# Designing a minibinder for an Anaerotruncus colihominis minor tail protein

The target was a minor tail protein from Anaerotruncus colihominis, possibly just one domain of it.

Target sequence: MGFETFTKGMQDANEVLNRNFAAVETQLSSKAGAEPPQKFELPLAEGWTKYQQPYYQRNAFGEVTIWGSVKKDSAIGRGDVITTLPKGFWPPAPFETPAMKFVDGAPTAVMVFVHGNGQISTSATTSTGSAALSFIITYAGQ

Starting minibinder: HVREYALTIRVRKRDLETGEVRQTAATFPMRGTPEEIEALLQSVRRSSQELVDDAPDGIEMVVQLKLRLVN

Computed backbone of the complex, before any changes:
Amino acid sequence: MGFETFTKGMQDANEVLNRNFAAVETQLSSKAGAEPPQKFELPLAEGWTKYQQPYYQRNAFGEVTIWGSVKKDSAIGRGDVITTLPKGFWPPAPFETPAMKFVDGAPTAVMVFVHGNGQISTSATTSTGSAALSFIITYAGQ
Amino acid sequence: HVREYALTIRVRKRDLETGEVRQTAATFPMRGTPEEIEALLQSVRRSSQELVDDAPDGIEMVVQLKLRLVN
């Protein structure tokens, strides 16, 4: 039970994605029964506002999850800081993961970065303040 | 007919100088008709290729997409 390996030169990602999805769903279902951790509202840096209420949490296994969506009232600059997490939720080393930027409902893949000091920044850029950024970030906490 | 999907984006980076490999993924809900979802997926495919093309020198980057019907 696991992901099918993508072979070099594969051209139809949908077929491979659908097969891999079934394996992942089965593994995720087996983790049921843990007591839910307390979630906290993500503290947004100046200029950022919620789009879908963002939260962060740390579960009983020490995994940190940060999720939701945000928007900025002005243009997004590369490396702009979205939030700074409190101590207890920082990664042991810099962490990066994909996120989605939405402009007029059109999604684009971007990266978000969680720095060792708890700052979260993004590779996303915009020329105006009309974009939303959605993220689901998971890493082992310190 | 509107349906719910989950899109997983997986990114693997290999530092060609050190050989270090890092892999990460995130899963996002997407809602729409099959035609709308196909269009949204095409947009994500294009931007995923841009992430790969924009990878810094010395980094081998692979992006993989997985789409699941939620039911």
């Amino acid at each position: 039970m696991g992901f099918e390996t993508f072979t070099k030169g594969m051209q139809d990602a949908n077929e491979v994605l659908n097969r891999n999805f079934a394996a992942v769903e089965t593994q995720l279902s087996s983790k049921a029964g843990a007591e839910p951790p307390q979630k906290f509202e993500l503290p947004l840096a100046e200029g950022w506002t919620k789009y879908q209420q963002p939260y962060y949490q740390r579960n009983a296994f020490g995994e940190v999850t940060i999720w939701g969506s945000v928007k900025k009232d002005s243009a997004i600059g590369r490396g702009d800081v979205i939030t700074t997490l409190p101590k207890g939720f920082w990664p042991p080393a810099p962490f990066e993961t994909p996120a989605m930027k939405f402009v007029d409902g059109a999604p684009t893949a971007v990266m978000v970065f969680v720095h060792g000091n708890g700052q979260i920044s993004t590779s996303a850029t915009t020329s105006t303040g009309s974009a939303a950024l959605s993220f689901i970030i998971t890493y082992a906490g310190q | 007919h509107v349906r719910e999907y989950a899109l997983t984006i997986r990114v693997r980076k290999r530092d060609l100088e050190t050989g270090e490999v890092r892999q990460t993924a995130a899963t996002f809900p997407m809602r729409g008709t099959p035609e709308e979802i196909e269009a949204l997926l095409q947009s994500v495919r294009r931007s995923s290729q841009e992430l790969v093309d924009d990878a810094p020198d010395g980094i081998e980057m692979v992006v993989q997409l997985k789409l699941r019907l939620v039911n």

Every structure and effect below was predicted by computer and judged at the binding interface; none was measured.

## The binder's strands

The first mutant changed V to A at position 11, K to A at position 13, R to F at position 22 and K to R at position 66. At first pass, the set seemed to hurt predicted binding badly, and no reliable pose emerged. On the binder's first strand, V11 had rested against target P98 and M111, while K13 formed a salt bridge with target E96. R22 only grazed the target, and K66 made no lasting contact. Alanine offers less nonpolar surface than valine and no charge, but the four substitutions could not be judged separately.

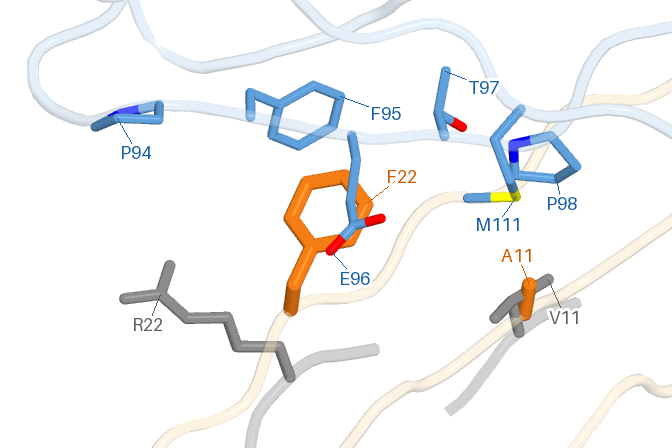
R to F at position 22 and V to A at position 11, overlaid on the earlier pose, with old side chains gray, new ones orange and target residues P94 to P98 and M111 blue. Here and below, any dashes link polar atoms that lie close in one sampled model; a bond that most other predictions lack is treated as absent in the text.

F to D at position 28 was evaluated next, and the predicted effect was strongly unfavorable. From the binder's second strand, F28 had covered target A99, M100, F135 and I136. With aspartate there, the binder could not be placed with confidence. Trading an aromatic ring for a short, charged side chain probably both uncovered this greasy patch and made it costly to bury.

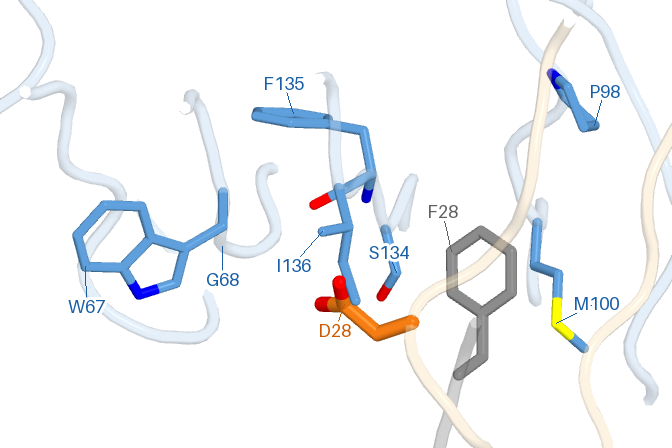
F to D at position 28, overlaid on the earlier pose near target M100, F135 and I136.

With A to Y at position 26, the binder was predicted to fall far short of the baseline, still the starting design. A26, also on the second strand, had sat against target P98. Tyrosine reached further, adding A99, M100, F135 and I136 and a hydrogen bond to S134. However, the pose shifted: binder T24 picked up target F95, and binder F28 exchanged A99 for F102. The new ring apparently competed for the patch F28 already occupied, so its extra contacts may have come at the expense of overall fit.

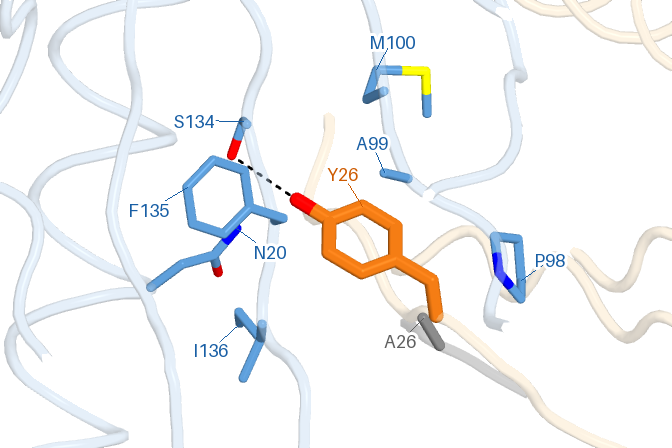
A to Y at position 26 near target P98, M100 and S134 to I136, with the old binder overlaid on the new pose.

## The helix along the target's edge

Taken on its own, L to T at position 51 appeared to disfavor binding in the model. L51, on the binder's helix, had leaned on target A109 and V110. Threonine only brushed A109, and the pose moved. Being shorter and more polar, it likely could not reach across this nonpolar surface, and it is also less comfortable in a helix.

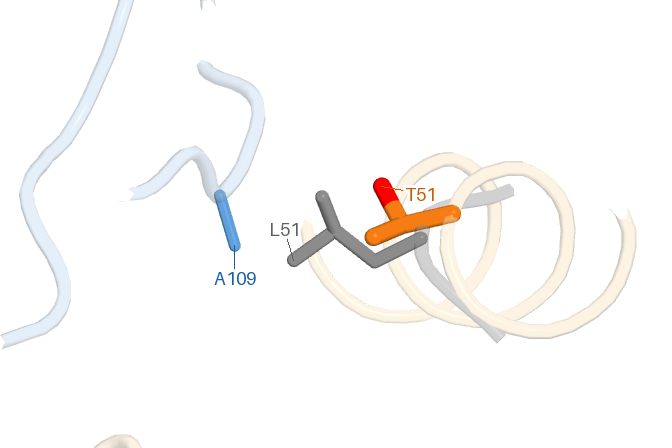
L to T at position 51 beside target A109, with the old binder overlaid on the new pose.

For S to N at position 43, the predicted effect on binding was favorable, and this mutant became the baseline. The helix residue S43 had made a hydrogen bond to the backbone of target P107. Asparagine gave that up and only skimmed A106 and P107 as the pose shifted. These contacts did not explain the gain, though they suggested that the original hydrogen bond was dispensable.

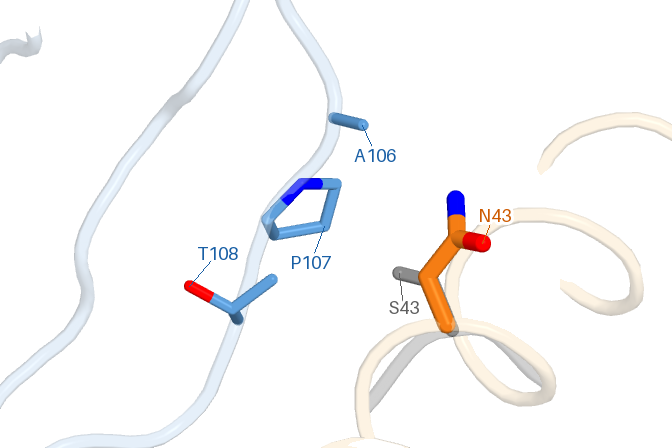
S to N at position 43 beside target A106, P107 and T108.

## Contacts around target P98 and P107

A quick look at A to W at position 26 suggested severe harm to predicted binding. Where alanine had fitted against target P98, tryptophan left the complex without a convincing pose. As with tyrosine, the likeliest reading was that a large ring needed more room than this position offered.

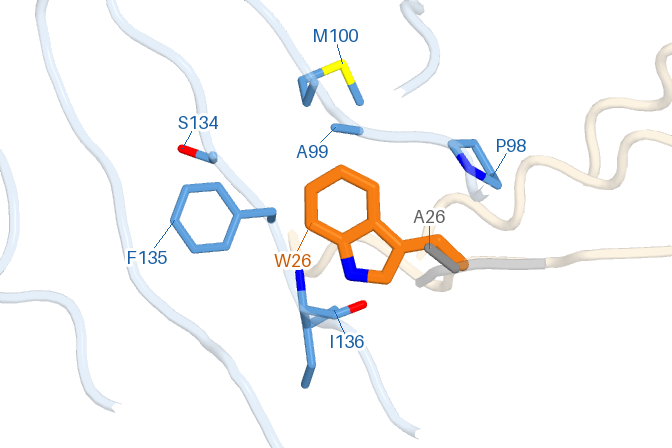
A to W at position 26, overlaid on the earlier pose near target P98, M100 and I136.

P to D at position 34, L to E at position 40 and K to L at position 66 were evaluated together, and the computed verdict was favorable. All three joined N43 in the baseline. Binder positions 34 and 66 had no persistent contact with the target before or after, and E40 lay against target P107 as L40 had. Glutamate's nonpolar stem can rest on a proline while its charged tip stays in water. Still, the contacts offered no clear reason for the improvement, and no single substitution could claim it.

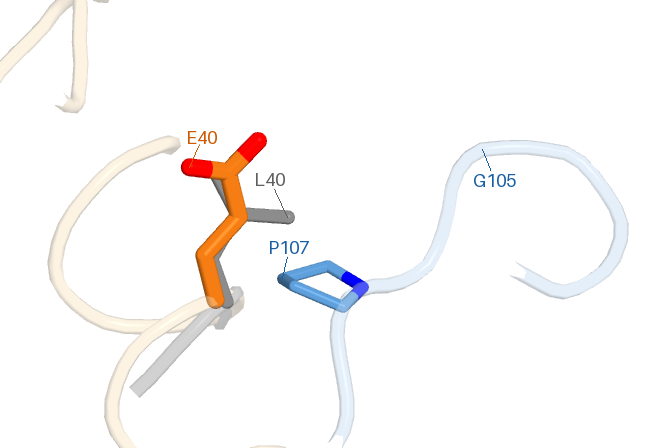
L to E at position 40 beside target G105 and P107.

Assessed with S to R at position 47, the binder underperformed the baseline by a wide predicted margin. S47 had nestled against target T108 and formed a hydrogen bond with the backbone of A109. The arginine mutant had no dependable pose. A serine that reaches the target's backbone implies a close approach, so the long, charged replacement probably both crowded the helix and removed a well-placed hydroxyl.

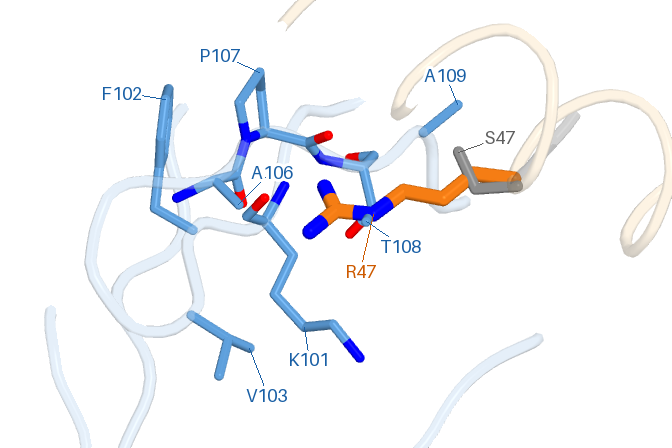
S to R at position 47, overlaid on the earlier pose near target P107, T108 and A109.

Taken together, V to W at position 11, A to D at position 26 and N to L at position 43 appeared to disfavor modelled binding heavily. Binder W11 kept valine's contacts with target P98 and M111 and added E96 and T97. D26 stayed on P98 and made a hydrogen bond to T97, while L43 settled against A106. Nearby, binder F28 gained P98 but lost F135. A partly buried aspartate or an oversized tryptophan might have outweighed the added contacts, but neither was tested alone.

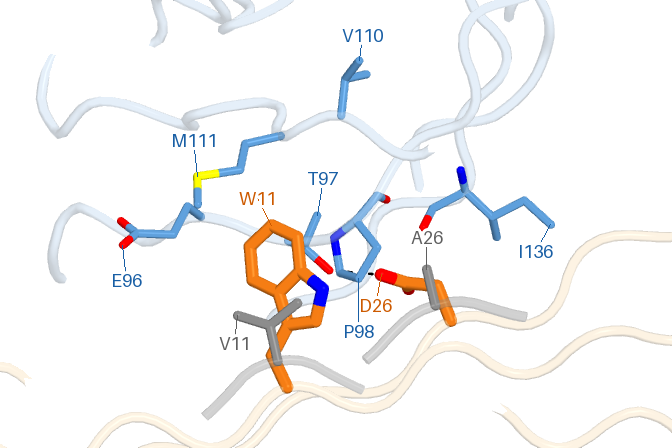
V to W at position 11 and A to D at position 26, near target E96 to P98 and M111.

The prediction for A to L at position 26 came out unfavorable, though less so than for the aromatic rings. Leucine extended alanine's contact with target P98 to A99 and I136. The pose shifted, and binder F28 lost A99 and F135 while gaining F102. This echoed the tyrosine mutant: even a nonpolar side chain on a nonpolar surface seemed to cost something when it displaced its neighbor.

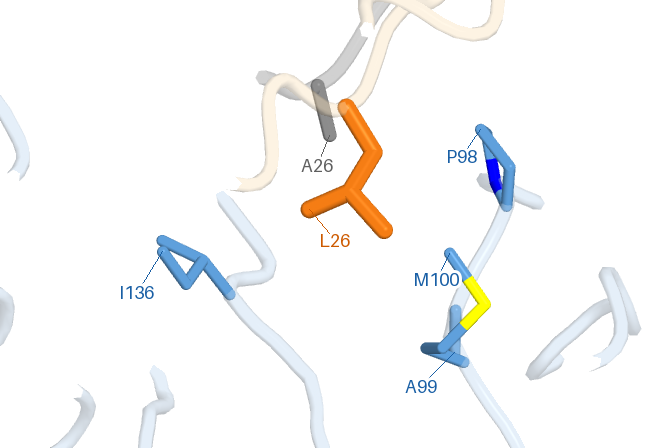
A to L at position 26 near target P98 to M100 and I136, with the old binder overlaid on the new pose.

## The second strand and the helix together

Another mutant combined A to K at position 26, E to I at position 40, N to K at position 43 and D to Q at position 54. On a first reading, it seemed to damage predicted binding greatly, and it gave no trustworthy pose. In the baseline, A26 touched target P98, E40 and N43 lay by P107, and D54 had no stable partner. A long, charged lysine at the tight position 26 was a plausible culprit, although the other substitutions could have contributed.

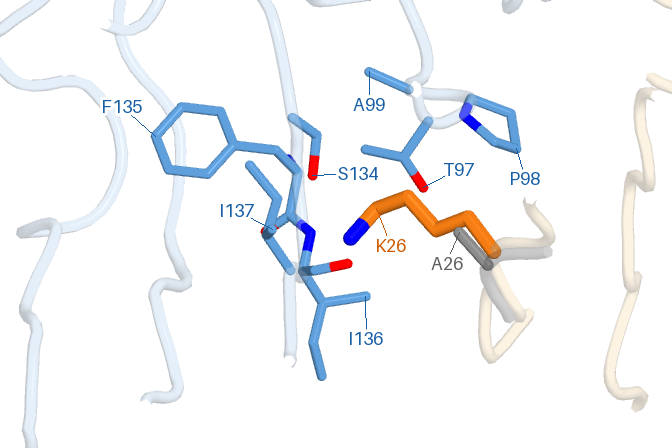
A to K at position 26, overlaid on the earlier pose near target T97 to A99 and S134 to I137.

A to W at position 26, E to F at position 40 and S to I at position 48 were evaluated as a set, and the predicted call was very unfavorable. The binder adopted a different pose. W26 left target P98 for M100 and P107 to A109, with a hydrogen bond to the P107 backbone. F40 moved from P107 to the stretch from S134 to I136, and I48 met target F6, whereas S48 had grazed A109. The added hydrophobic bulk found new partners, but apparently in a poorer arrangement.

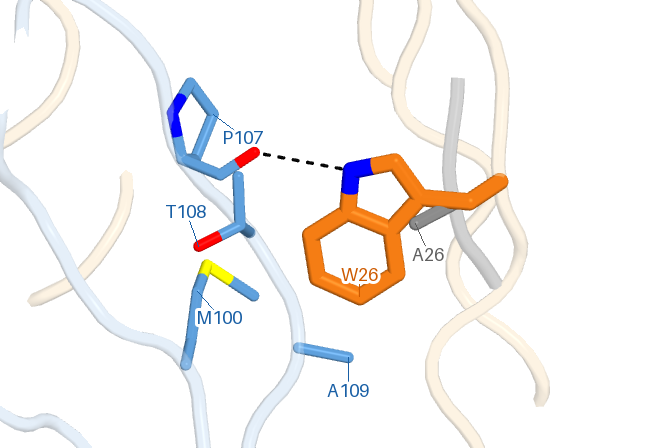
A to W at position 26 near target M100 and P107 to A109, with the old binder overlaid on the new pose.

Carrying A to F at position 25, A to K at position 26, E to I at position 40 and L to M at position 51, the binder was computed to trail the baseline by far. Its placement was uncertain. Previously, binder A25 had skimmed target T97 and P98, and L51 had covered A109, V110 and M111. This mutant shared K26 and I40 with an earlier one that also lacked a clear pose, which cast suspicion on that pair and said little about F25 or M51.

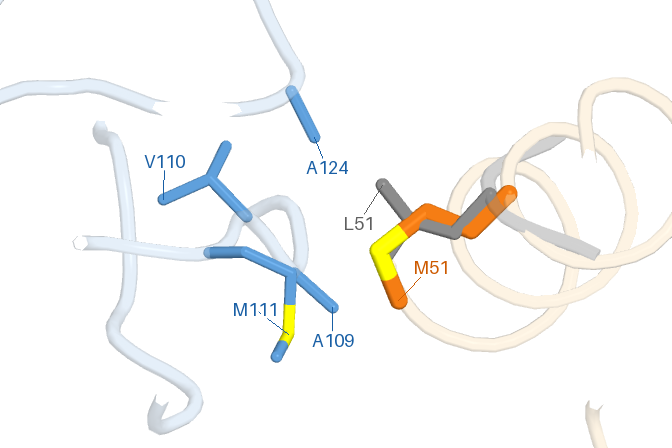
L to M at position 51, overlaid on the earlier pose near target A109 to M111 and A124.

## Around target E96 and M100

As a group, K to I at position 13, R to Q at position 22, E to A at position 40 and M to R at position 61 appeared to favor predicted binding, and all four entered the baseline. I13 lay against target E96 without lysine's salt bridge. That bridge now came from R61 on the binder's third strand, where methionine had made no regular contact. Q22 lost arginine's slight touch on target P94, and A40 stayed on P107.

Elsewhere, binder I9 gained target A109, T24 gained F95 and M30 gained F102, while V11 lost M111 and F28 lost F135. Keeping a positive partner for E96 while adding nonpolar cover beside it may have helped, but the credit belonged to the whole set.

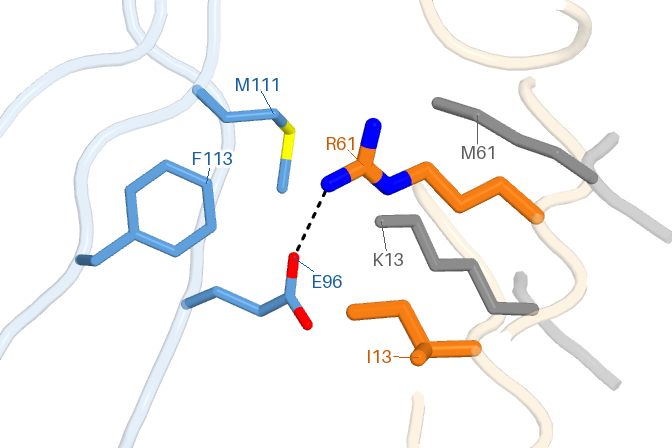
K to I at position 13 and M to R at position 61, near target E96, M111 and F113.

For V to I at position 11, F to M at position 28, N to M at position 43 and R to N at position 61, the predicted effect was sharply unfavorable, with no credible pose. Binder V11 had touched target P98, and N43 had grazed A106 and P107. The mutant removed both the F28 ring, then on A99, M100 and S134, and the charge that paired R61 with E96. Either loss could have mattered, as flexible methionine lacks a ring's flat face and asparagine cannot form a salt bridge.

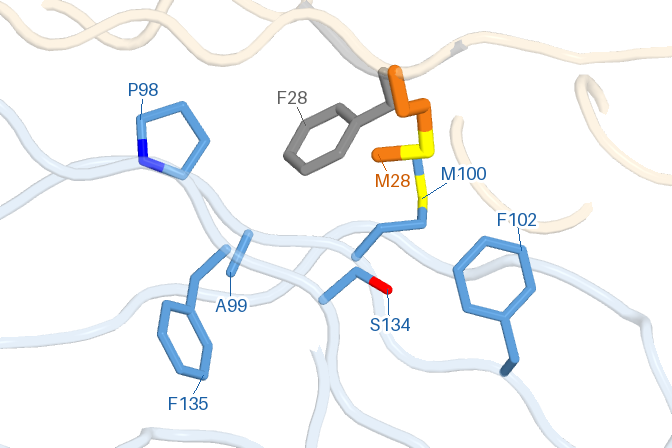
F to M at position 28, overlaid on the earlier pose near target A99, M100 and S134.

A pass over L to R at position 7, F to H at position 28 and L to M at position 51 pointed to much weaker predicted binding, again without a settled pose. Binder L7 had just reached target M100, F28 had lain on it, and L51 had spanned A109 to M111. Arginine and histidine probably brought too much polarity to the surface around M100, though the effect of M51 could not be separated out.

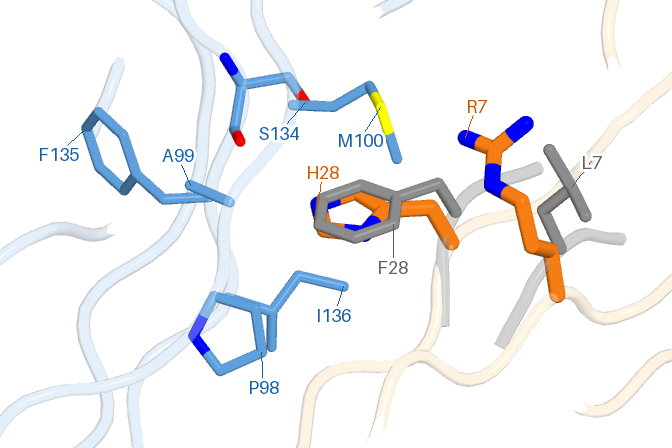
F to H at position 28 and L to R at position 7, near target P98 to M100 and S134 to I136.

## What the target wants from a binder

The best design carried I13, Q22, D34, A40, N43, R61 and L66. It was predicted to bind far better than the starting design, with a confidently modelled interface.

Final minibinder: HVREYALTIRVRIRDLETGEVQQTAATFPMRGTDEEIEAALQNVRRSSQELVDDAPDGIERVVQLLLRLVN

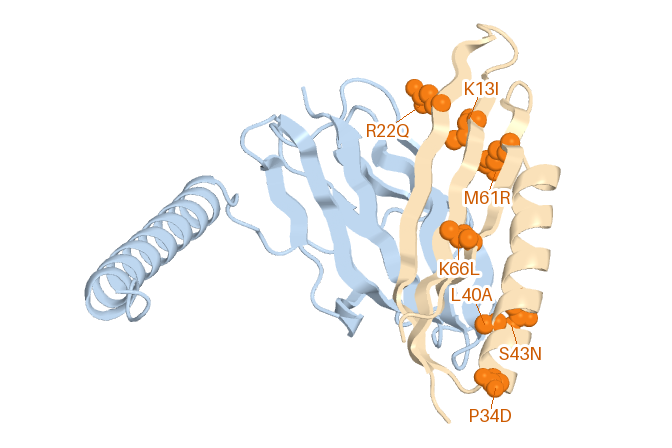
The whole final complex, with the target pale blue, the binder pale orange and side chains that differ from the start as orange spheres.

The predictions favored close, mostly nonpolar coverage of the target's strands from F95 to F102 and from P107 to M111. On the binder's strands, that meant I9 and V11 against target P98, T24 along F95 to T97 with a backbone hydrogen bond to E96, and M30 on F102 and P107. The clearest preferences were a small alanine at position 26, over P98, and phenylalanine at position 28, over A99 and M100. At target E96, the favored combination was a positive partner, R61, with I13 alongside.

On the helix, the predictions favored a small serine at position 47, bonded to the A109 backbone, and a nonpolar leucine at position 51. V44 covered target M100 and P107. Asparagine beat serine at position 43, while position 40 kept its P107 contact as leucine, glutamate or alanine.

The substitutions to avoid, by these predictions, were added bulk at position 26, a long charged residue at 47, a short polar one at 51, and the loss of phenylalanine at 28, especially to a charge. Larger side chains often touched more of the target while lowering predicted binding, so a new contact had to be weighed against what it displaced.